Engineer: The target is the bacterial protein ApaG, and the binder is an antibody Fv, each chain numbered sequentially.

Target: MANQNQNDIKISANAFYLPDQSDEDNDQYVFAYTIKITNLGATAVKLISRHWIITDSEGKVQEVRGVGVVGEQPELKPGESFEYTSGSSLETSVGTMRGTYQMQRADGSRFDATIPEFTLSVPRVLH

Starting design: VH: EVQLVQSGAEVKKPGASVKVSCKASGYNFTKSTIHWVRQAPGQGLEWIGGIIIVFGLPFYRRKFQGRVTMTADTSTSTVYMELSSLRSEDTAVYYCARLEKWFSGAFDYWGQGTLVTVSS VL: DVQVTQSPSSLSASVGDRVTITCRSSQSITYGNGNYYLSWYLHKPGKAPQLLIYEISKRESGVPDRFSGSGSGTDFTLTISSLQPEDFATYYCQQSEGLAVTFGQGTKVEIK

Computed backbone of the complex, before any changes:
């Protein structure tokens, strides 16, 4: 049952804390994240929707589902990449994001591309 | 007192590049994102992308990825948008706009616009 | 692709009329805390767009109180309670999701 082509979609993520957009006194911690999606497979695929699982350091879970990413449903030819930046907020200074993209092949079949877990964290002051 | 002042109109040939500047004043430049929006003749507003000033981190609409570059110069409080491989359909008025709190989602201040004309 | 659609694309009205413009998003965008980011702009030829309404229903400073915004889910409305001659313009709704921005196609309001 495993998708034979799951290894054909490479996903990387980088996160950035935005102190000037955050309100730490009211437990609002705002992060930007940049996602790069690369089609390593032999055939074109289209990103249809996303599913995010966002967990804070107190174990509170938020789920986000939406059509496309950043207002788009990109089609990726073999070797093609799509990169976008979006944002998320947490009520704690540390948390994680993970999830899936719902992808569609040219024949109309669907599969999930796994988004590896990555950390959202306020940088610590080192002494 | 917040102002965004853009560079003047440009006339370009197909295949050339254009670089539009947007100078900000009257607020803390690094606290915001600056976005670029254009309007071609007879068309609506079209979002191009923006830049997170504090990190110099641009983000672009897919349609423009590979042709657009956005940079910021904090020493002059100026953002630049460069659009390359110009075509006639790139003829438009280009606006910069400020989003002070990005989760508020609103552009409260706009530049005056820069007309870019692409003709042979 | 995710779209934001305005209705009507144009209209003609008389001074004093109540005008209603609608904006529909192709999806309801909800972050885990229920935030929506929908705004309305006025745009006149030769001028920069002007923010009228932010966060669905909040009127920007200096905007006359004849302008109001409402809506939820996928459906949003800009209302002009009594149209004035200076309200001849094109109106845009704008949806944002994080940093990403989508404008409606615009509604041109012409005064008879």
């Amino acid at each position: 049952m495993a998708n034979q082509n799951q290894n054909d979609i490479k996903i990387s993520a980088n996160a950035f804390y935005l102190p000037d957009q955050s309100d730490e006194d009211n437990d609002q911690y705002v992060f930007a994240y940049t996602i790069k999606i690369t089609n390593l497979g032999a055939t074109a695929v289209k990103l249809i929707s996303r599913h995010w699982i966002i967990t804070d350091s107190e174990g509170k879970v938020q789920e986000v589902r939406g059509v496309g990413v950043v207002g788009e449903q990109p089609e990726l030819k073999p070797g093609e990449s799509f990169e976008y930046t979006s944002g998320s907020s947490l009520e704690t200074s540390v948390g994680t994001m993970r999830g899936t993209y719902q992808m569609q092949r040219a024949d109309g079949s669907r599969f999930d591309a796994t988004i590896p877990e990555f950390t959202l964290s306020v940088p610590r002051v080192l002494h | 007192e917040v102002q965004l002042v853009q560079s003047g109109a440009e006339v370009k040939k197909p295949g050339a590049s254009v670089k539009v500047s947007c100078k900000a004043s009257g607020y803390n430049f690094t606290k915001s994102t600056i976005h670029w929006v254009r309007q071609a003749p007879g068309q609506g507003l079209e979002w191009i992308g923006g830049i997170i000033i504090v990190f110099g981190l641009p983000f672009y609409r897919r349609k423009f990825q590979g042709r657009v570059t956005m940079t910021a110069d904090t020493s002059t409080s100026t953002v630049y948008m460069e659009l390359s491989s110009l075509r006639s359909e790139d003829t438009a008025v280009y606006y910069c706009a400020r989003l002070e709190k990005w989760f508020s989602g609103a552009f409260d201040y706009w530049g005056q616009g820069t007309l870019v004309t692409v003709s042979s | 692709d995710v779209q934001v659609t305005q209705s009507p694309s144009s209209l003609s009205a008389s001074v004093g009329d109540r005008v209603t413009i609608t904006c529909r998003s192709s999806q309801s965008i909800t972050y885990g805390n229920g935030n929506y980011y929908l705004s309305w702009y006025l745009h006149k030829p030769g001028k920069a767009p002007q923010l009228l309404i932010y966060e669905i229903s909040k009127r920007e400073s200096g905007v006359p109180d004849r302008f109001s915004g409402s809506g939820s889910g996928t459906d949003f409305t800009l209302t002009i309670s009594s149209l004035q001659p200076e309200d001849f313009a094109t109106y845009y709704c704008q949806q944002s999701e994080g940093l990403a921005v989508t404008f409606g196609q615009g509604t041109k309001v012409e005064i008879k």

How does it sit?

Analyst: The structures are models, and every verdict on binding is computed rather than measured. VH Trp102 lies across target Leu18, Gln21, Val30, Ala32, Ser86 and Gly87, with VH Phe103 alongside. VH Phe55 and Leu57 cover target Phe16. Salt bridges join VH Arg61, VH Arg62 and VL Glu97 to target Glu72, Glu80 and Arg50, respectively.

Engineer: What happens in the first trial, VL G32F with VL L99D?

Analyst: Predicted binding is far weaker. VL Gly32 in CDR-L1 originally grazes target Gln62 and Val64, and VL Leu99 in CDR-L3 grazes target Thr85. The variant cannot be placed reliably, so contacts cannot tell us whether bulk or charge is responsible.

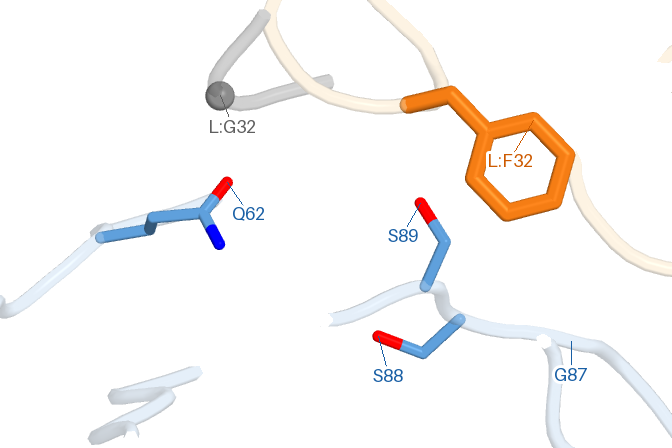
VL G32F, overlaid on the earlier pose near target Gln62 and Ser88, with the old side chain gray, the new one orange and target residues blue. Dashes in these pictures mark polar contacts in a single prediction; the text follows the consensus of the predictions, so the two can differ.

Engineer: And VH K31Y with VH W102L?

Analyst: Predicted affinity is much lower. VH Lys31 in CDR-H1 starts against target Asp20, and VH Trp102 in CDR-H3 covers its broad patch. The new pose is uncertain. Leucine probably cannot cover what tryptophan does, but either replacement could contribute.

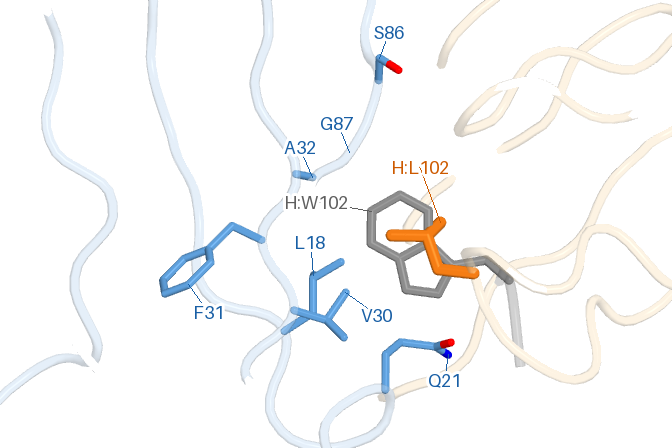
VH W102L, with target Leu18, Gln21, Val30 and Ala32.

Engineer: What about VL L99S alone?

Analyst: It is predicted to weaken binding. The leucine only brushes target Thr85, and the serine variant has no dependable pose, leaving the loss unexplained.

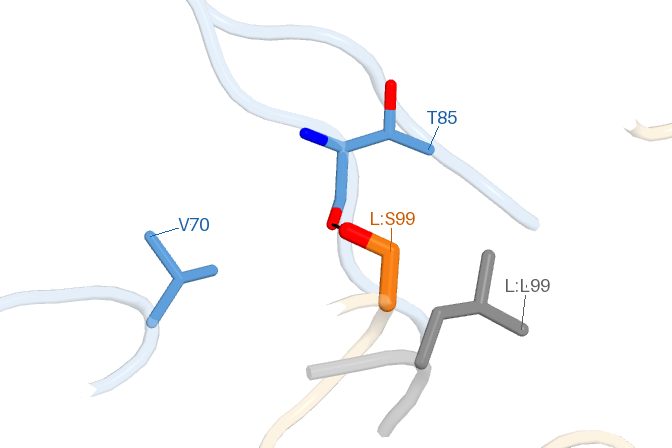
VL L99S, with target Val70 and Thr85.

Engineer: How does VL Y31D fare?

Analyst: Predicted binding is about the same. Neither residue at this CDR-L1 position keeps hold of the target. Contacts appear elsewhere, including a hydrogen bond from VH Arg61 to the backbone of target Val70, without evident benefit. The starting design remains the best design so far.

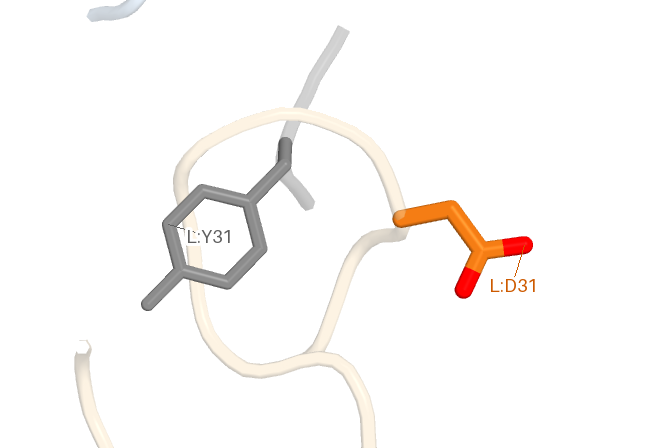
VL Y31D, with the old binder overlaid on the new pose and no target residue close enough to draw.

Engineer: Suppose VH V54R comes together with VL L99S?

Analyst: Predicted binding is stronger, and both replacements carry forward. In CDR-H2, VH Val54 has no lasting contact, whereas arginine rests on target Pro19 and pairs with negatively charged Asp20. VL Ser99 now sits against target Thr85 and hydrogen-bonds to its backbone. Since serine alone falls behind, the arginine probably supplies the gain or enables the serine to help.

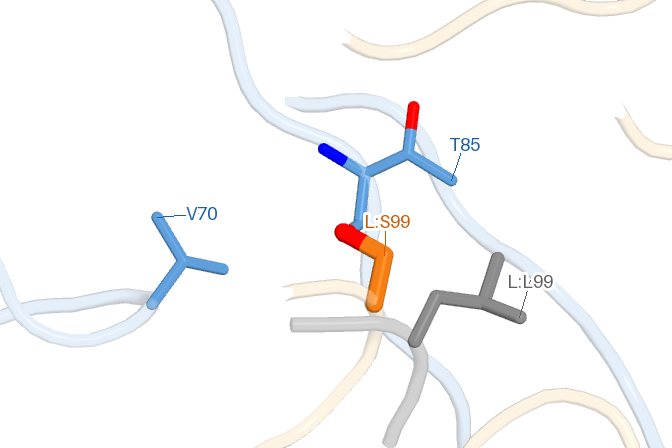
VL L99S, beside target Val70 and Thr85.

Engineer: From there, what do VH W102T and VL G98H do?

Analyst: They come out far behind in the prediction, with no trustworthy pose. Threonine is much smaller than the tryptophan spanning target Leu18 to Ser86 across the surface, while histidine adds bulk where CDR-L3 skims target Ser86. Lost packing and crowding are both plausible.

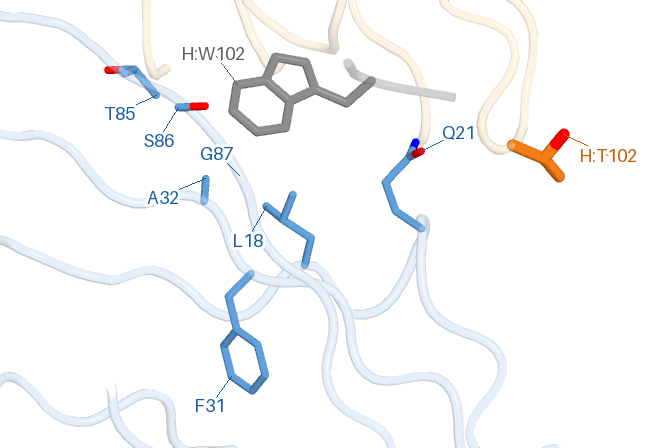
VH W102T, overlaid on the earlier pose, with target Leu18, Gln21, Ala32 and Ser86.

Engineer: And VH F55Y?

Analyst: Predicted affinity is higher, making this the best design so far. The CDR-H2 ring keeps its contacts with target Phe16 and Leu18, and now also meets Tyr17 and hydrogen-bonds to its backbone. The hydroxyl seems to add a polar attachment without sacrificing aromatic packing.

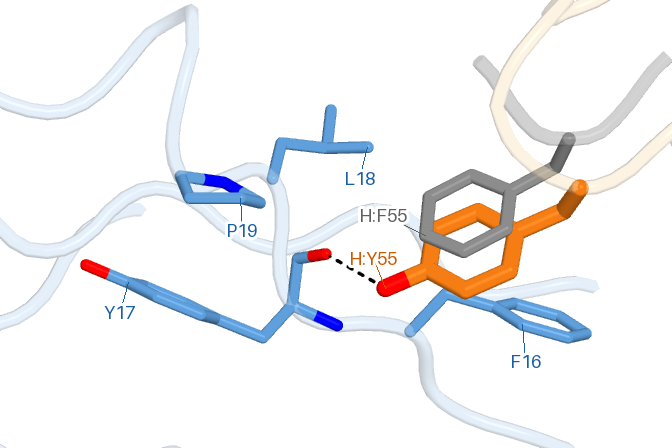
VH F55Y, with target Phe16, Tyr17, Leu18 and Pro19.

Engineer: What does VH F59E do?

Analyst: It is predicted to weaken binding greatly. This CDR-H2 phenylalanine only grazes target Thr85 here, and glutamate just brushes Thr85 and Val70. Elsewhere, VH Arg54 leaves target Pro19, VH Tyr55 loses its packing against target Tyr17, and VL Ser99 loses a backbone hydrogen bond with target Thr85. A charge beside a nonpolar valine may unsettle the wider interface.

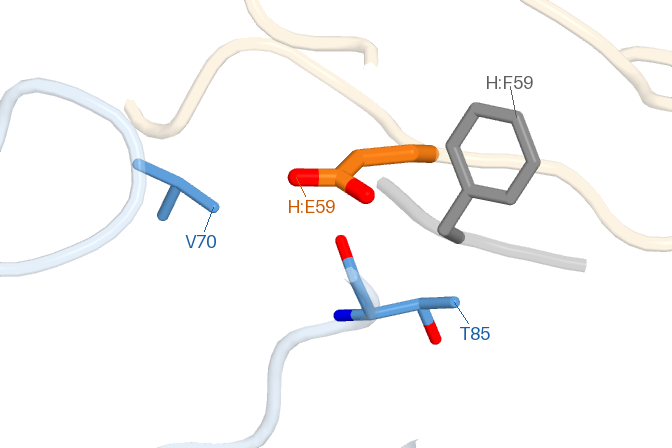
VH F59E, with target Val70 and Thr85.

Engineer: How about VH Y55V?

Analyst: Predicted binding is weaker. Valine scarcely reaches target Tyr17, giving up the hydrogen bond and the packing against Phe16 and Leu18. It is probably too short for this surface.

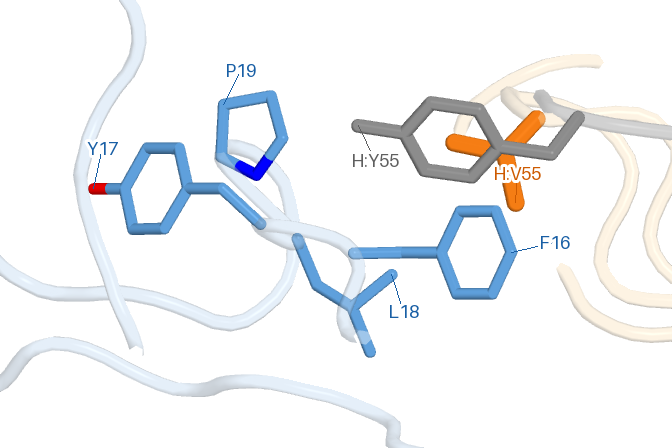
VH Y55V, with target Phe16, Tyr17, Leu18 and Pro19.

Engineer: And VH Y55I?

Analyst: That also comes out behind tyrosine in the prediction. Isoleucine retains only target Phe16, and VH Arg54 loses its packing against target Pro19. Hydrophobicity alone apparently cannot replace the ring and hydroxyl, so VH Tyr55 stays.

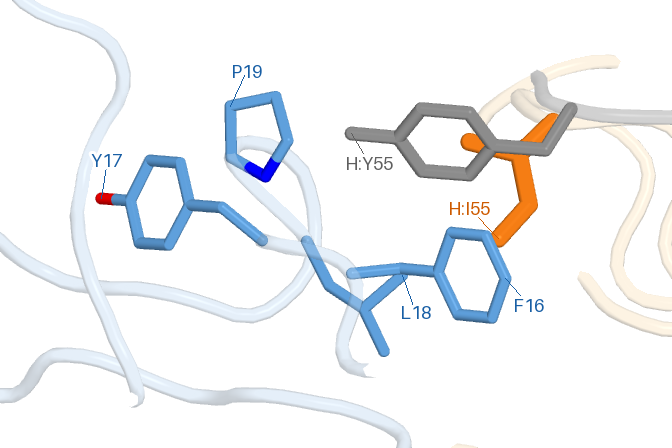
VH Y55I, with target Phe16, Tyr17, Leu18 and Pro19.

Engineer: What comes of VH R54G?

Analyst: Predicted affinity is far lower. Glycine keeps neither the contact with target Pro19 nor the salt bridge to Asp20. Other contacts rearrange: VH Tyr55 gains target Pro19, but VH Trp102 loses packing against target Gln21. Removing the side chain may cost both contact and loop stiffness.

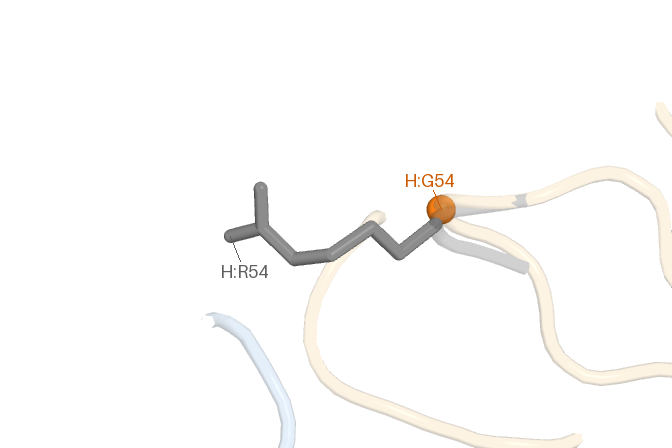
VH R54G, with the old binder overlaid on the new pose and no target residue close enough to draw.

Engineer: What about VH T33F?

Analyst: It is predicted to strengthen binding greatly and joins the best design so far. Threonine at this CDR-H1 position has no consistent partner, while phenylalanine reaches target Leu18 and Gln21. VH Trp102 also touches both, so the ring probably fills out an existing packed patch.

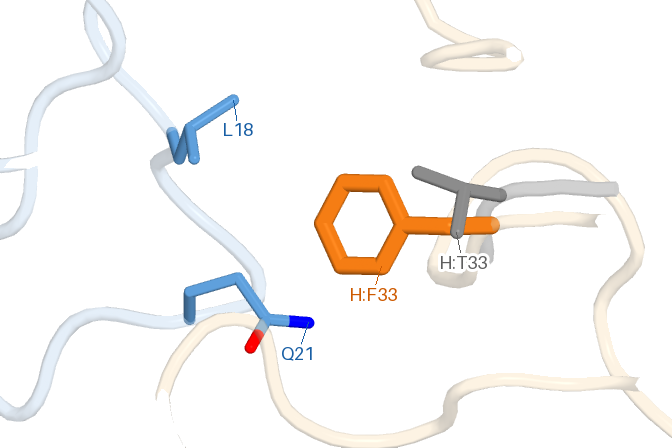
VH T33F, with target Leu18 and Gln21.

Engineer: And a trial combining VH Y55F with VH F103Y?

Analyst: Predicted binding is weaker. VH Phe55 keeps target Phe16 and Leu18 but loses Tyr17 and its hydrogen bond. In CDR-H3, VH Phe103 lies against target Val30, Gly87 and Ser88, whereas tyrosine finds no stable contact. The first replacement reverses an earlier gain, so the cost of the second is unclear.

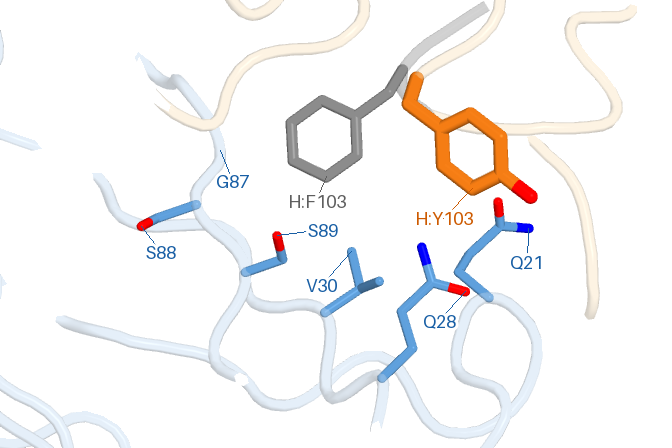
VH F103Y, with target Val30, Gly87 and Ser88.

Engineer: How does VH R54H compare?

Analyst: Predicted affinity is essentially unchanged, and arginine stays. Histidine only brushes target Pro19 and Asp20, so the contacts do not explain the tie. The salt bridge appears dispensable, at least with VH Phe33 present, which suggests that glycine's loss involves more than charge.

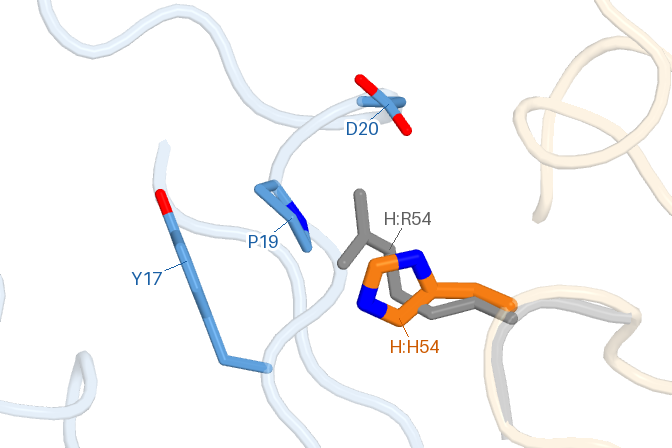
VH R54H, with target Tyr17, Pro19 and Asp20.

Engineer: And VH W102L with VL S99D?

Analyst: The pair comes out behind in the prediction. VH Leu102 keeps the backbone hydrogen bond to target Gln21 but none of tryptophan's packing. VL Asp99 still meets target Thr85, backbone to backbone, but lacks serine's side-chain hydrogen bond. Either loss could matter.

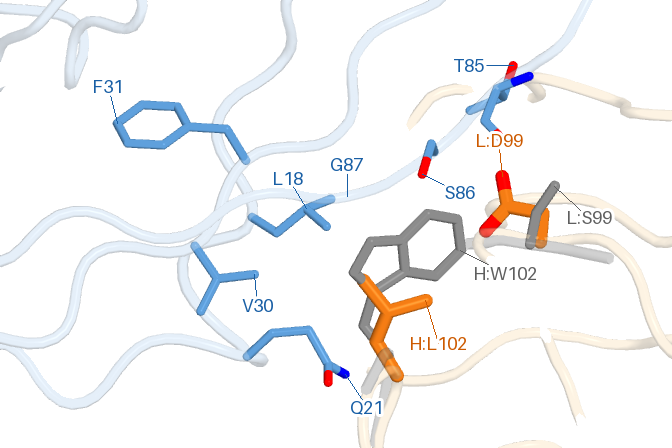
VH W102L and VL S99D, with target Leu18, Gln21, Thr85 and Ser86.

Engineer: Which design is best overall?

Analyst: The one carrying VH T33F, V54R and F55Y with VL L99S. Its predicted binding is far stronger than the starting design's, and its interface is modelled with confidence.

Final design: VH: EVQLVQSGAEVKKPGASVKVSCKASGYNFTKSFIHWVRQAPGQGLEWIGGIIIRYGLPFYRRKFQGRVTMTADTSTSTVYMELSSLRSEDTAVYYCARLEKWFSGAFDYWGQGTLVTVSS VL: DVQVTQSPSSLSASVGDRVTITCRSSQSITYGNGNYYLSWYLHKPGKAPQLLIYEISKRESGVPDRFSGSGSGTDFTLTISSLQPEDFATYYCQQSEGSAVTFGQGTKVEIK

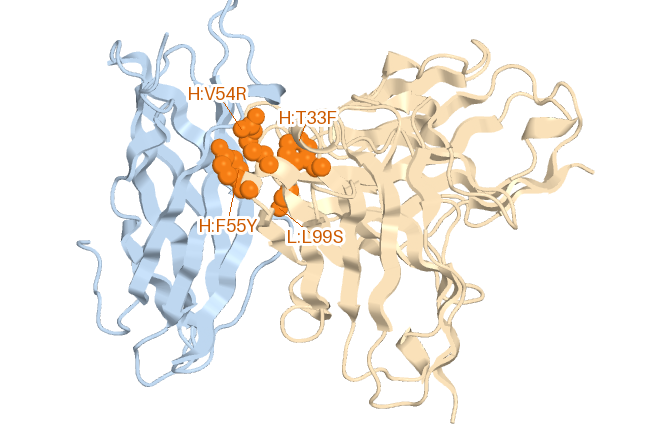
The whole final complex, with the target pale blue, the binder pale orange and side chains that differ from the start as orange spheres.

Engineer: What does this target want from a binder?

Analyst: The predictions favor aromatic coverage of target Phe16, Leu18 and Gln21: phenylalanine at VH 33, tyrosine at VH 55, which also bonds to the backbone of target Tyr17, and probably tryptophan at VH 102. Every trial removing that tryptophan falls behind, though none replaces it alone. Keeping VH Phe103 against target Val30 carries the same caveat.

They also favor arginine or histidine at VH 54, near target Pro19 and Asp20. Serine at VL 99 bonds to target Thr85 in the best design, but is unfavorable when introduced alone. They argue against glycine at VH 54, valine or isoleucine at VH 55, and glutamate in place of VH Phe59, however modest that ring's direct contact looks.